# Fitting a nanobody to the Mcm6 winged-helix domain

A methionine sits between a glutamate and an aspartate in the C-terminal winged-helix domain of Mcm6 from Strongyloidea, a flexible, nonpolar side chain in acidic surroundings. This domain is our target, and the binder is a 117-residue nanobody. All structures and binding outcomes here are computed predictions, not measurements.

Target sequence: MIDPSKLKITFEKYKRLADMLVLHMRSDEEGVDEEEYEGVRQDSLIDWYLEMIEGDLESEEDLNIQRTICQRVIRRLVTEDHVLIEMDSDEKNPLLCVHPNYVVTDQ

Starting nanobody: EVQLVESGGGLVQTGGSLRLSCTASGSISIFLYMGWYRQVPGTQYELVAGITRGGNTKYEDSVKGRFTISRDNAKNTLYLQMNSLKPEDTGMYYCAGIRPREPGISWGQGTQVTVSS

Co-folded model of the target and the binder:
């Protein structure tokens, strides 16, 4: 359905999206008592991101492209960069947390 | 600081079973996520099994159906039941825990598991 060439992003855009996601997850963590925090479901994280960029979306196709990019960024953060930890085996909607040693750096 | 101590490793024949224990010096309820990691000779560390505070579990593909992770909050102990052991399961097994808002991962010293043919 989506043209694969529309899913390519620069490393700089990847880093910005990754930083947005991680900062949001850190804020979500700080919003509850330590022993009550359970992590963030992937779909909830993606929905938050899409809401943040809603004003920039021009069509349903744009929405689908950005959702897919966000999914790919999350997968890379888990599997390649090890910034996020996947805490369960729900392949469609895993439970995520930020690696405790990860620090977001400004660029 | 909560300390983690593993036990239950040893030498076992192919097809055998072991139960690893990880006893904490304090409440394990502080850990968002706990797990067992192993280092197999010639490989990197890998997550074998993990469990969240809420009871969600994750298993590495090669151990699914053979290993079961569980936790007993009353005993402050994390377990790994290892059945149908294979020589490929040989390695040093480490217990680990992650707290929200706390930098670092809490690690145990490790326990050796050796599976002979």
């Amino acid at each position: 359905m989506i043209d694969p060439s529309k899913l390519k992003i620069t490393f700089e855009k990847y880093k910005r999206l990754a930083d947005m996601l991680v900062l949001h997850m850190r804020s979500d963590e700080e919003g509850v008592d330590e022993e009550e925090y359970e992590g963030v479901r992937q779909d909830s994280l993606i929905d938050w991101y899409l809401e943040m960029i809603e004003g920039d979306l021009e069509s349903e196709e744009d929405l689908n492209i950005q959702r897919t990019i966000c999914q790919r960024v999350i997968r890379r953060l888990v599997t390649e960069d090890h910034v996020l930890i996947e805490m369960d085996s729900d392949e469609k909607n895993p439970l995520l947390c930020v690696h405790p040693n990860y620090v977001v750096t400004d660029q | 600081e909560v300390q983690l101590v593993e036990s239950g490793g040893g030498l076992v024949q192919t097809g055998g079973s072991l139960r690893l224990s990880c006893t904490a010096s304090g409440s394990i309820s502080i850990f968002l996520y706990m797990g067992w990691y192993r280092q197999v000779p010639g490989t990197q560390y890998e997550l074998v099994a993990g469990i969240t505070r809420g009871g969600n579990t994750k298993y590495e593909d090669s151990v699914k159906g053979r290993f079961t992770i569980s936790r007993d909050n009353a005993k402050n102990t994390l377990y790994l039941q290892m059945n149908s052991l294979k020589p490929e399961d040989t390695g040093m097994y480490y217990c680990a825990g992650i707290r929200p808002r706390e930098p670092g991962i809490s690690w145990g010293q490790g326990t050796q598991v050796t599976v002979s043919s």

Residues are numbered sequentially along each chain, not by an antibody convention. At the start, the target's Met87 lies against binder Leu32 and Tyr33 of CDR1 and Thr52 and Lys58 of CDR2. CDR3 reaches the target's Glu29 and Glu34, as well as its Pro100. Each variant is made from, and compared with, the best design so far, called the template.

## CDR3 and CDR1 at the glutamates and the methionine

The swap R101K is predicted to strengthen binding. Binder Arg101 in CDR3 hydrogen-bonds to the backbone of target Glu29 and Val32. Lysine keeps the Val32 bond and its own backbone bond to Glu29, and trades packing against Glu34 for Glu30. Elsewhere, binder Ile105 meets target Pro100. The slimmer side chain may fit better while preserving a positive charge among the glutamates. This variant becomes the template.

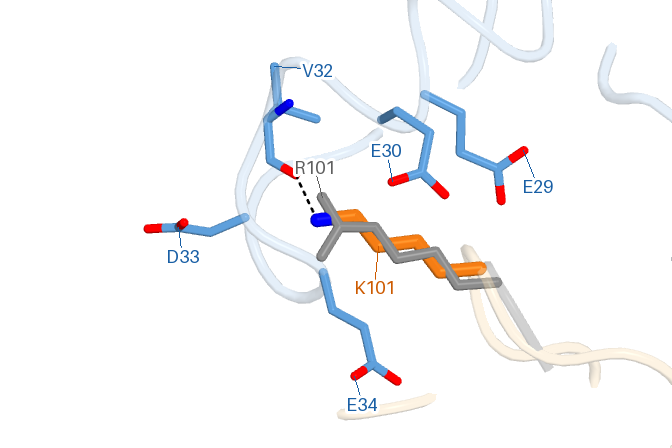
R101K beside target Glu29, Glu30, Val32 and Glu34, with the old side chain gray, the new one orange and target residues blue. Here and below, any dashes link polar atoms that lie close in one sampled model; some don't hold up in repeat predictions, and the text doesn't count them.

With Y33L in place, the nanobody is expected to bind about as well as before. Leucine rests against target Met87 as the CDR1 tyrosine does, suggesting that this contact needs no aromatic ring. Binder Lys58 gains a hydrogen bond to the backbone of target Glu86, while binder Ile105 leaves target Pro100. The template keeps Tyr33.

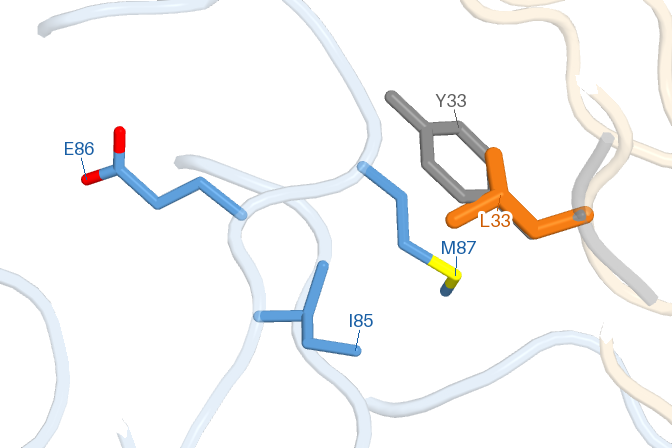
Y33L beside target Ile85, Glu86 and Met87.

Under P100L, the modelled interface becomes neither stronger nor weaker. Leucine preserves the CDR3 proline's packing against target Glu29, Glu34 and Tyr37, and its backbone bonds to Glu34. Binder Lys101 also gains a backbone bond to that glutamate but gives up contacts with target Glu29 and Glu30. Gains and losses may cancel, and the template retains proline.

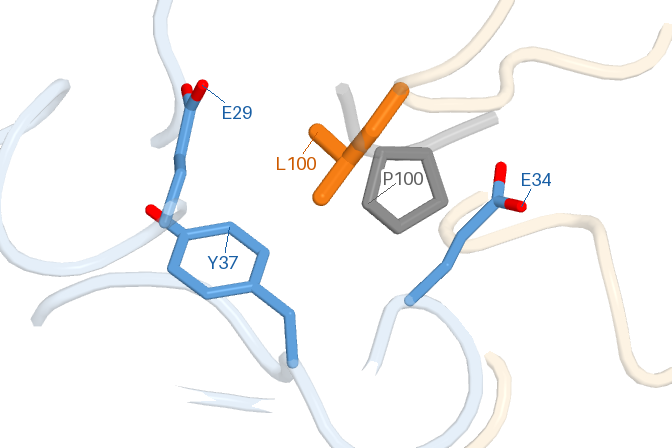
P100L beside target Glu29, Glu34 and Tyr37.

Judged against the template, R99K confers essentially no change in predicted binding. Binder Arg99 forms a salt bridge with target Glu34, whereas lysine finds no lasting partner. Binder Glu102 also comes near that like-charged glutamate, and binder Ile105 loses its contact. A positive charge near this acidic surface may be enough even without a fixed bridge. Arg99 stays.

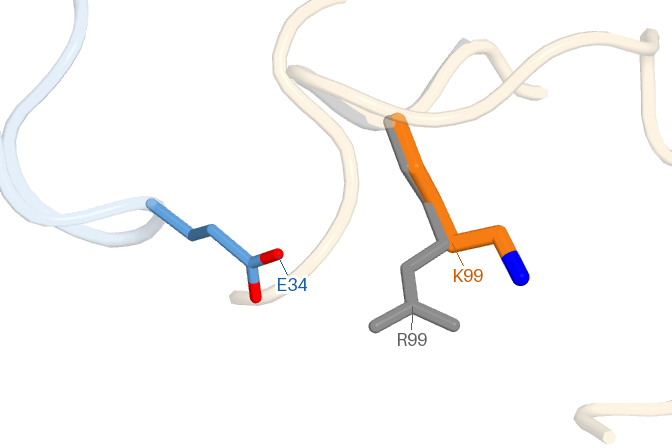
R99K beside target Glu34.

The swap P100D is predicted to weaken binding greatly. The variant cannot be placed reliably on the target, so its contacts are unknown. The original proline lies against target Glu29, Glu34 and Tyr37, and leucine is tolerated there. Charge repulsion is therefore a likelier cause than loss of the proline ring.

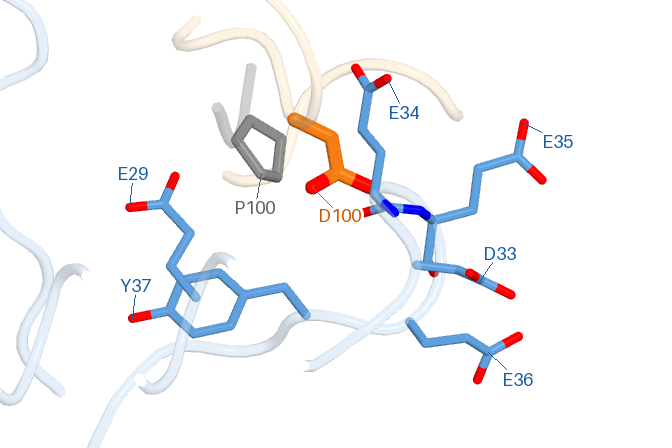
P100D laid onto the template's pose, near target Glu29, Glu34 and Tyr37.

## The CDR2 rim and the charged side of CDR3

With N56Y in place, the nanobody is expected to bind far worse. In the template, binder Asn56 only grazes target Arg41, Met87, Asp88 and Leu95. No dependable arrangement emerges for the tyrosine variant. A small polar residue may suit the space available, or help CDR2 hold its shape.

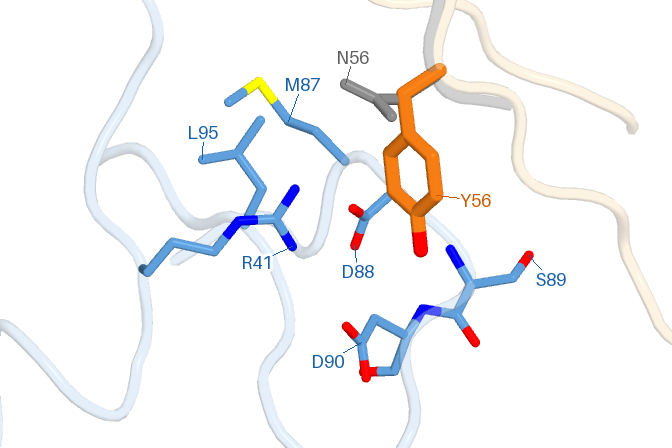
N56Y laid onto the template's pose, near target Arg41, Met87, Asp88 and Leu95.

Under N56I, the modelled interface becomes much weaker. Isoleucine makes firmer contact with target Asp88 than asparagine does, and binder Lys58 gains a bond to the backbone of target Glu86, so the contacts do not explain the loss. Asparagine readily adopts turn conformations that suit isoleucine and tyrosine less well, which could account for both results. The template keeps Asn56.

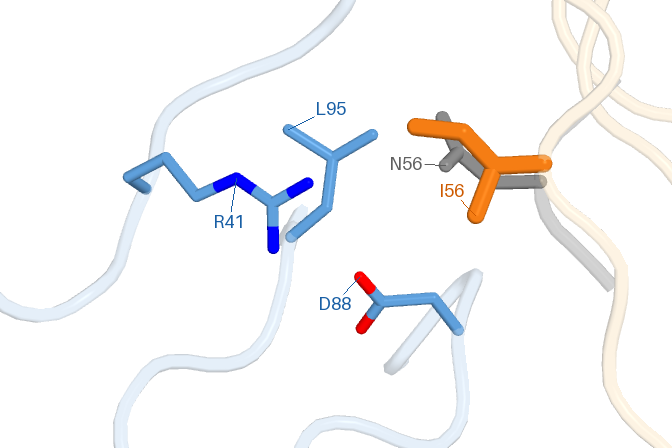
N56I beside target Arg41, Asp88 and Leu95.

Judged against the template, R99S sharply diminishes predicted binding. Serine has neither the reach nor the charge for arginine's salt bridge to target Glu34, and the variant's placement is uncertain. Since lysine is tolerated, the loss probably reflects missing charge, missing length or both.

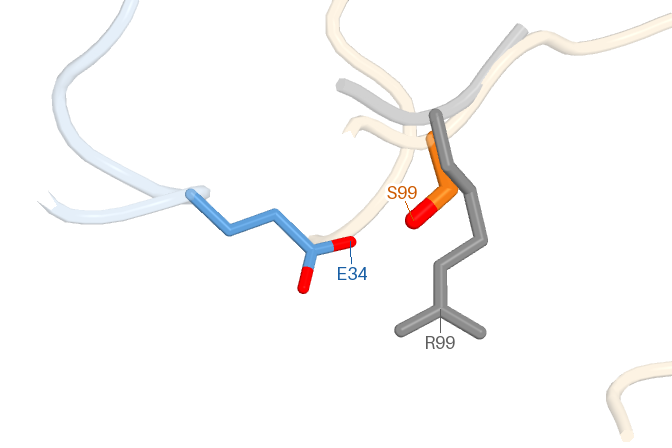
R99S laid onto the template's pose, near target Glu34.

## Around the target's Met87 and Glu34

The swap Y33I is predicted to weaken binding. Isoleucine, like tyrosine, touches target Met87. The surrounding changes match those seen with leucine, apart from added packing of binder Arg99 against target Glu34, so the contacts offer no clear cause. Branching next to the backbone may suit this CDR1 position poorly, as neither tyrosine nor leucine branches there.

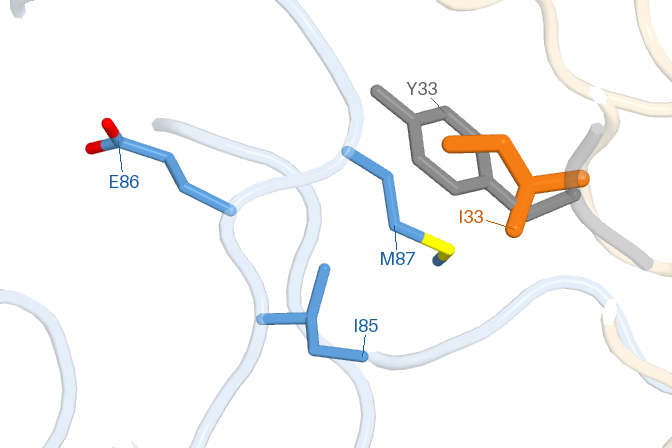
Y33I beside target Ile85, Glu86 and Met87.

With T52N in place, the nanobody is expected to bind better. Binder Thr52 simply rests against target Met87, whereas asparagine hydrogen-bonds to that residue's backbone. Even a nonpolar residue offers polar main-chain atoms, and reaching them may anchor CDR2 more precisely. The template now carries R101K+T52N.

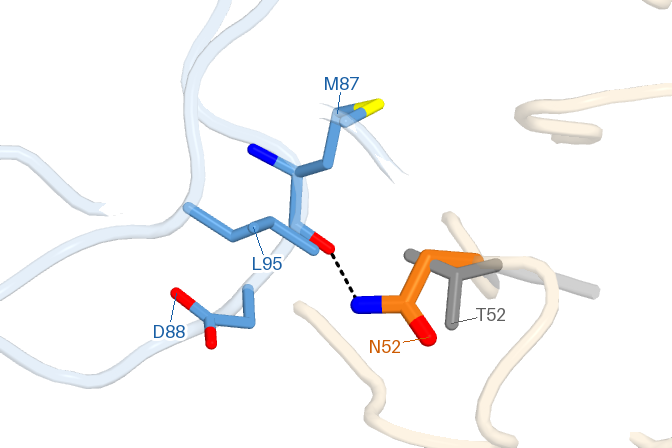
T52N beside target Met87, Asp88 and Leu95.

Under K58R, the modelled interface stays about as strong. Binder Lys58 already forms a salt bridge with target Glu86 and lies against Asp88. Arginine keeps both interactions, adding packing against Glu86 and a hydrogen bond to the Asp88 backbone. The extra contacts bring no evident benefit, and the template keeps lysine.

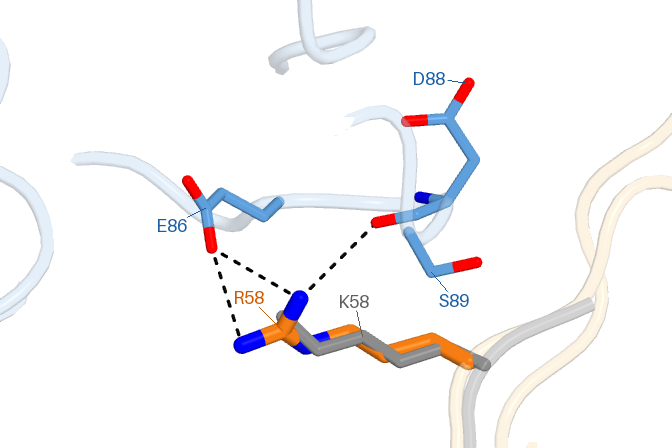
K58R beside target Glu86, Asp88 and Ser89.

Judged against the template, R99Q diminishes predicted binding. Glutamine loses the salt bridge to target Glu34 and makes no persistent contact in its place. Binder Arg53 also loses its bond to the backbone of target Glu35. Lysine lacks the bridge too, yet is tolerated, which points to positive charge as the useful property at position 99.

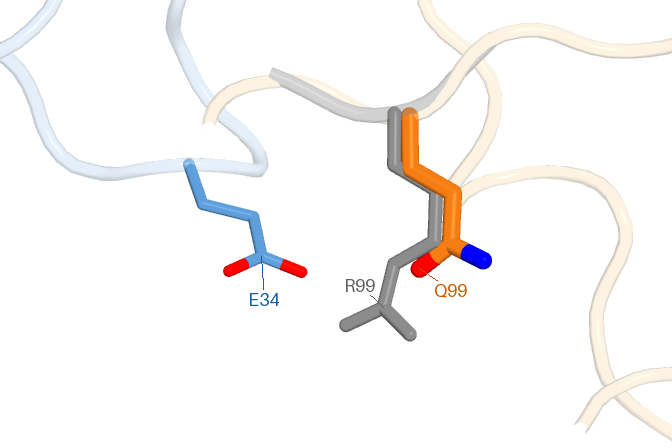
R99Q beside target Glu34.

## The nonpolar surface at the target's Cys97

The pair L32F+Y33H is predicted to weaken binding greatly. In the template, binder Leu32 nestles among target Tyr37, Glu38, Met87 and Cys97, with binder Tyr33 also against the methionine. The variant yields no trustworthy complex. Phenylalanine may crowd the site, or histidine may be too polar, but neither swap is tested alone and the effect cannot be assigned.

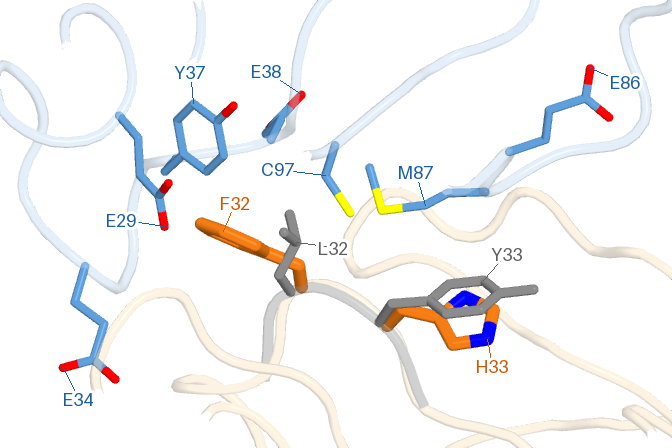
L32F+Y33H laid onto the template's pose, near target Tyr37, Glu38, Met87 and Cys97.

With I98F in place, the nanobody is expected to bind better. Binder Ile98 in CDR3 reaches only target Pro100, while phenylalanine extends to target Ile85 and Cys97 as well. The broad ring probably covers nonpolar surface that isoleucine leaves open. I98F joins R101K+T52N in the template.

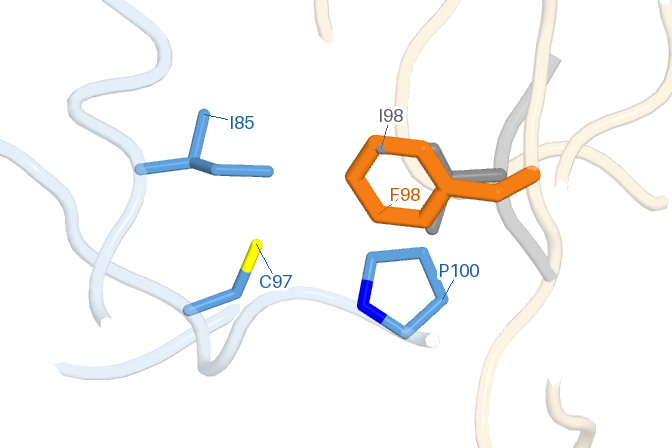
I98F beside target Ile85, Cys97 and Pro100.

## The base of CDR2 and the acidic flanks

Under Y59G, the modelled interface becomes much weaker. Tyrosine and glycine alike make only glancing contact with target Ser89, so the interface offers no explanation. Replacing a large ring with flexible glycine may remove support for CDR2 within the nanobody itself. Tyr59 stays.

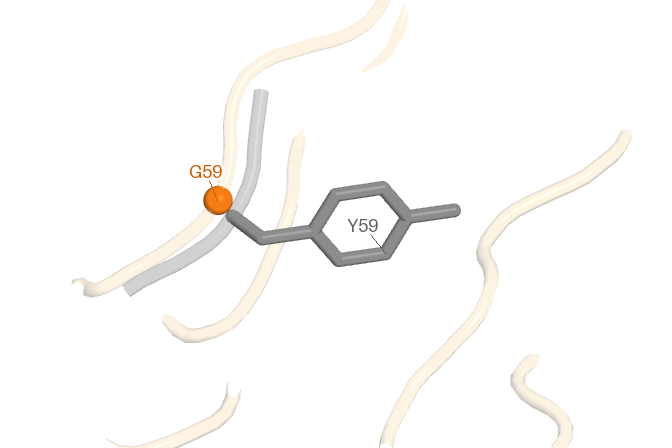
Y59G, with no target residue close enough to be drawn.

Judged against the present template, which contains Phe98, K58R greatly diminishes predicted binding. Arginine again keeps the salt bridge to target Glu86 and adds packing there, along with a bond to the backbone of target Asp88. These same contacts accompany the earlier neutral result and cannot explain the difference. The swap may depend on its background, or the prediction may be variable here.

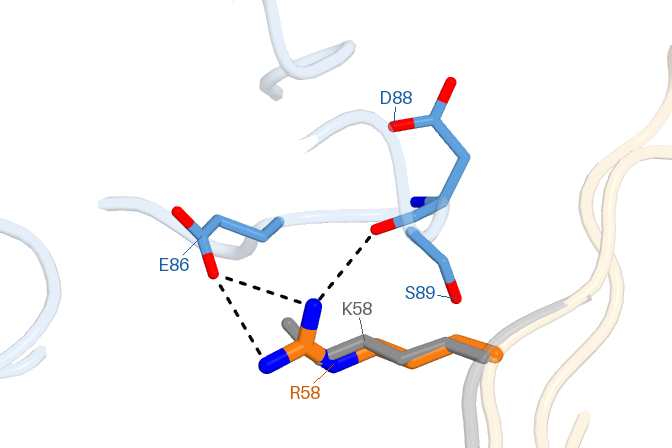
K58R in the Phe98 template, beside target Glu86, Asp88 and Ser89.

The pair K58R+E102R is predicted to strengthen binding. Binder Arg58 makes the contacts just described. In CDR3, binder Glu102 only brushes target Pro100, whereas Arg102 forms a salt bridge with target Glu34. Because K58R alone fares much worse on this template, the gain points to E102R, which plausibly turns repulsion from the acidic surface into attraction. Whether it would do as well without Arg58 is untested. Both swaps are carried forward.

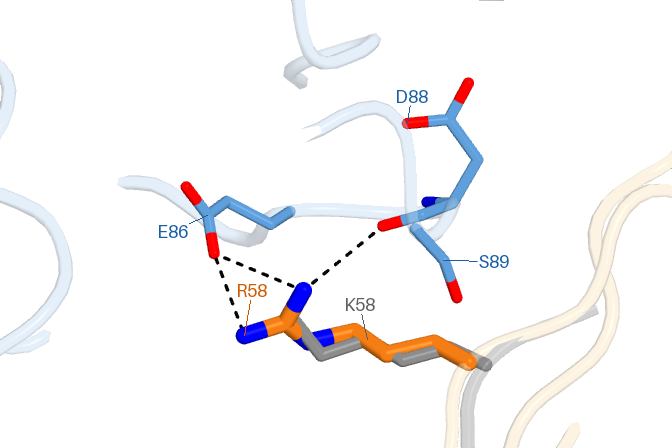
K58R within the K58R+E102R variant, beside target Glu86, Asp88 and Ser89.

## The interface as a whole

The best design overall carries T52N+K58R+I98F+R101K+E102R. It is predicted to bind far better than the starting nanobody, and its interface is modelled with confidence.

Final nanobody: EVQLVESGGGLVQTGGSLRLSCTASGSISIFLYMGWYRQVPGTQYELVAGINRGGNTRYEDSVKGRFTISRDNAKNTLYLQMNSLKPEDTGMYYCAGFRPKRPGISWGQGTQVTVSS

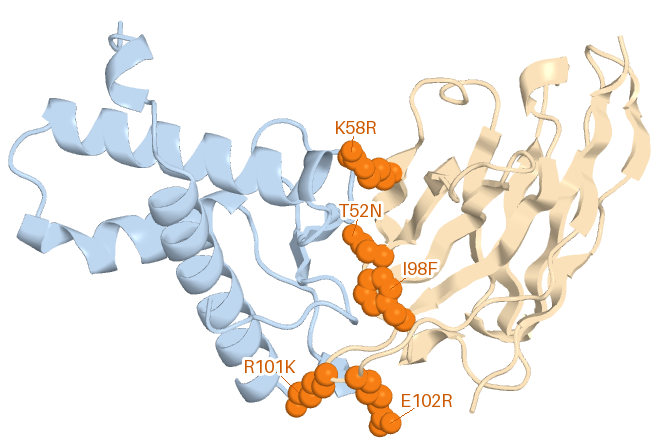
The final complex, with the target pale blue, the binder pale orange and side chains that differ from the start as orange spheres.

The predictions favor a binder that covers the target's nonpolar surface and meets its glutamates with positive charge. Binder Leu32 and Tyr33 cover target Met87, with leucine an acceptable alternative at 33, while an aromatic ring at binder position 98 spans target Ile85, Cys97 and Pro100. In CDR2, asparagine at 52 bonds to the target's Met87 backbone. A basic residue at 58 pairs with target Glu86, although arginine alone shows no advantage over lysine.

In CDR3, the predictions favor arginine or lysine at 99, proline or leucine at 100, lysine at 101 and, alongside Arg58, arginine at 102. Together these face target Glu29, Glu30 and Glu34. They disfavor aspartate at binder position 100, neutral polar residues at 99, isoleucine at 33 and the L32F+Y33H pair. They also favor leaving binder Asn56 and Tyr59 in place, since a residue that hardly meets the target can still be costly to replace.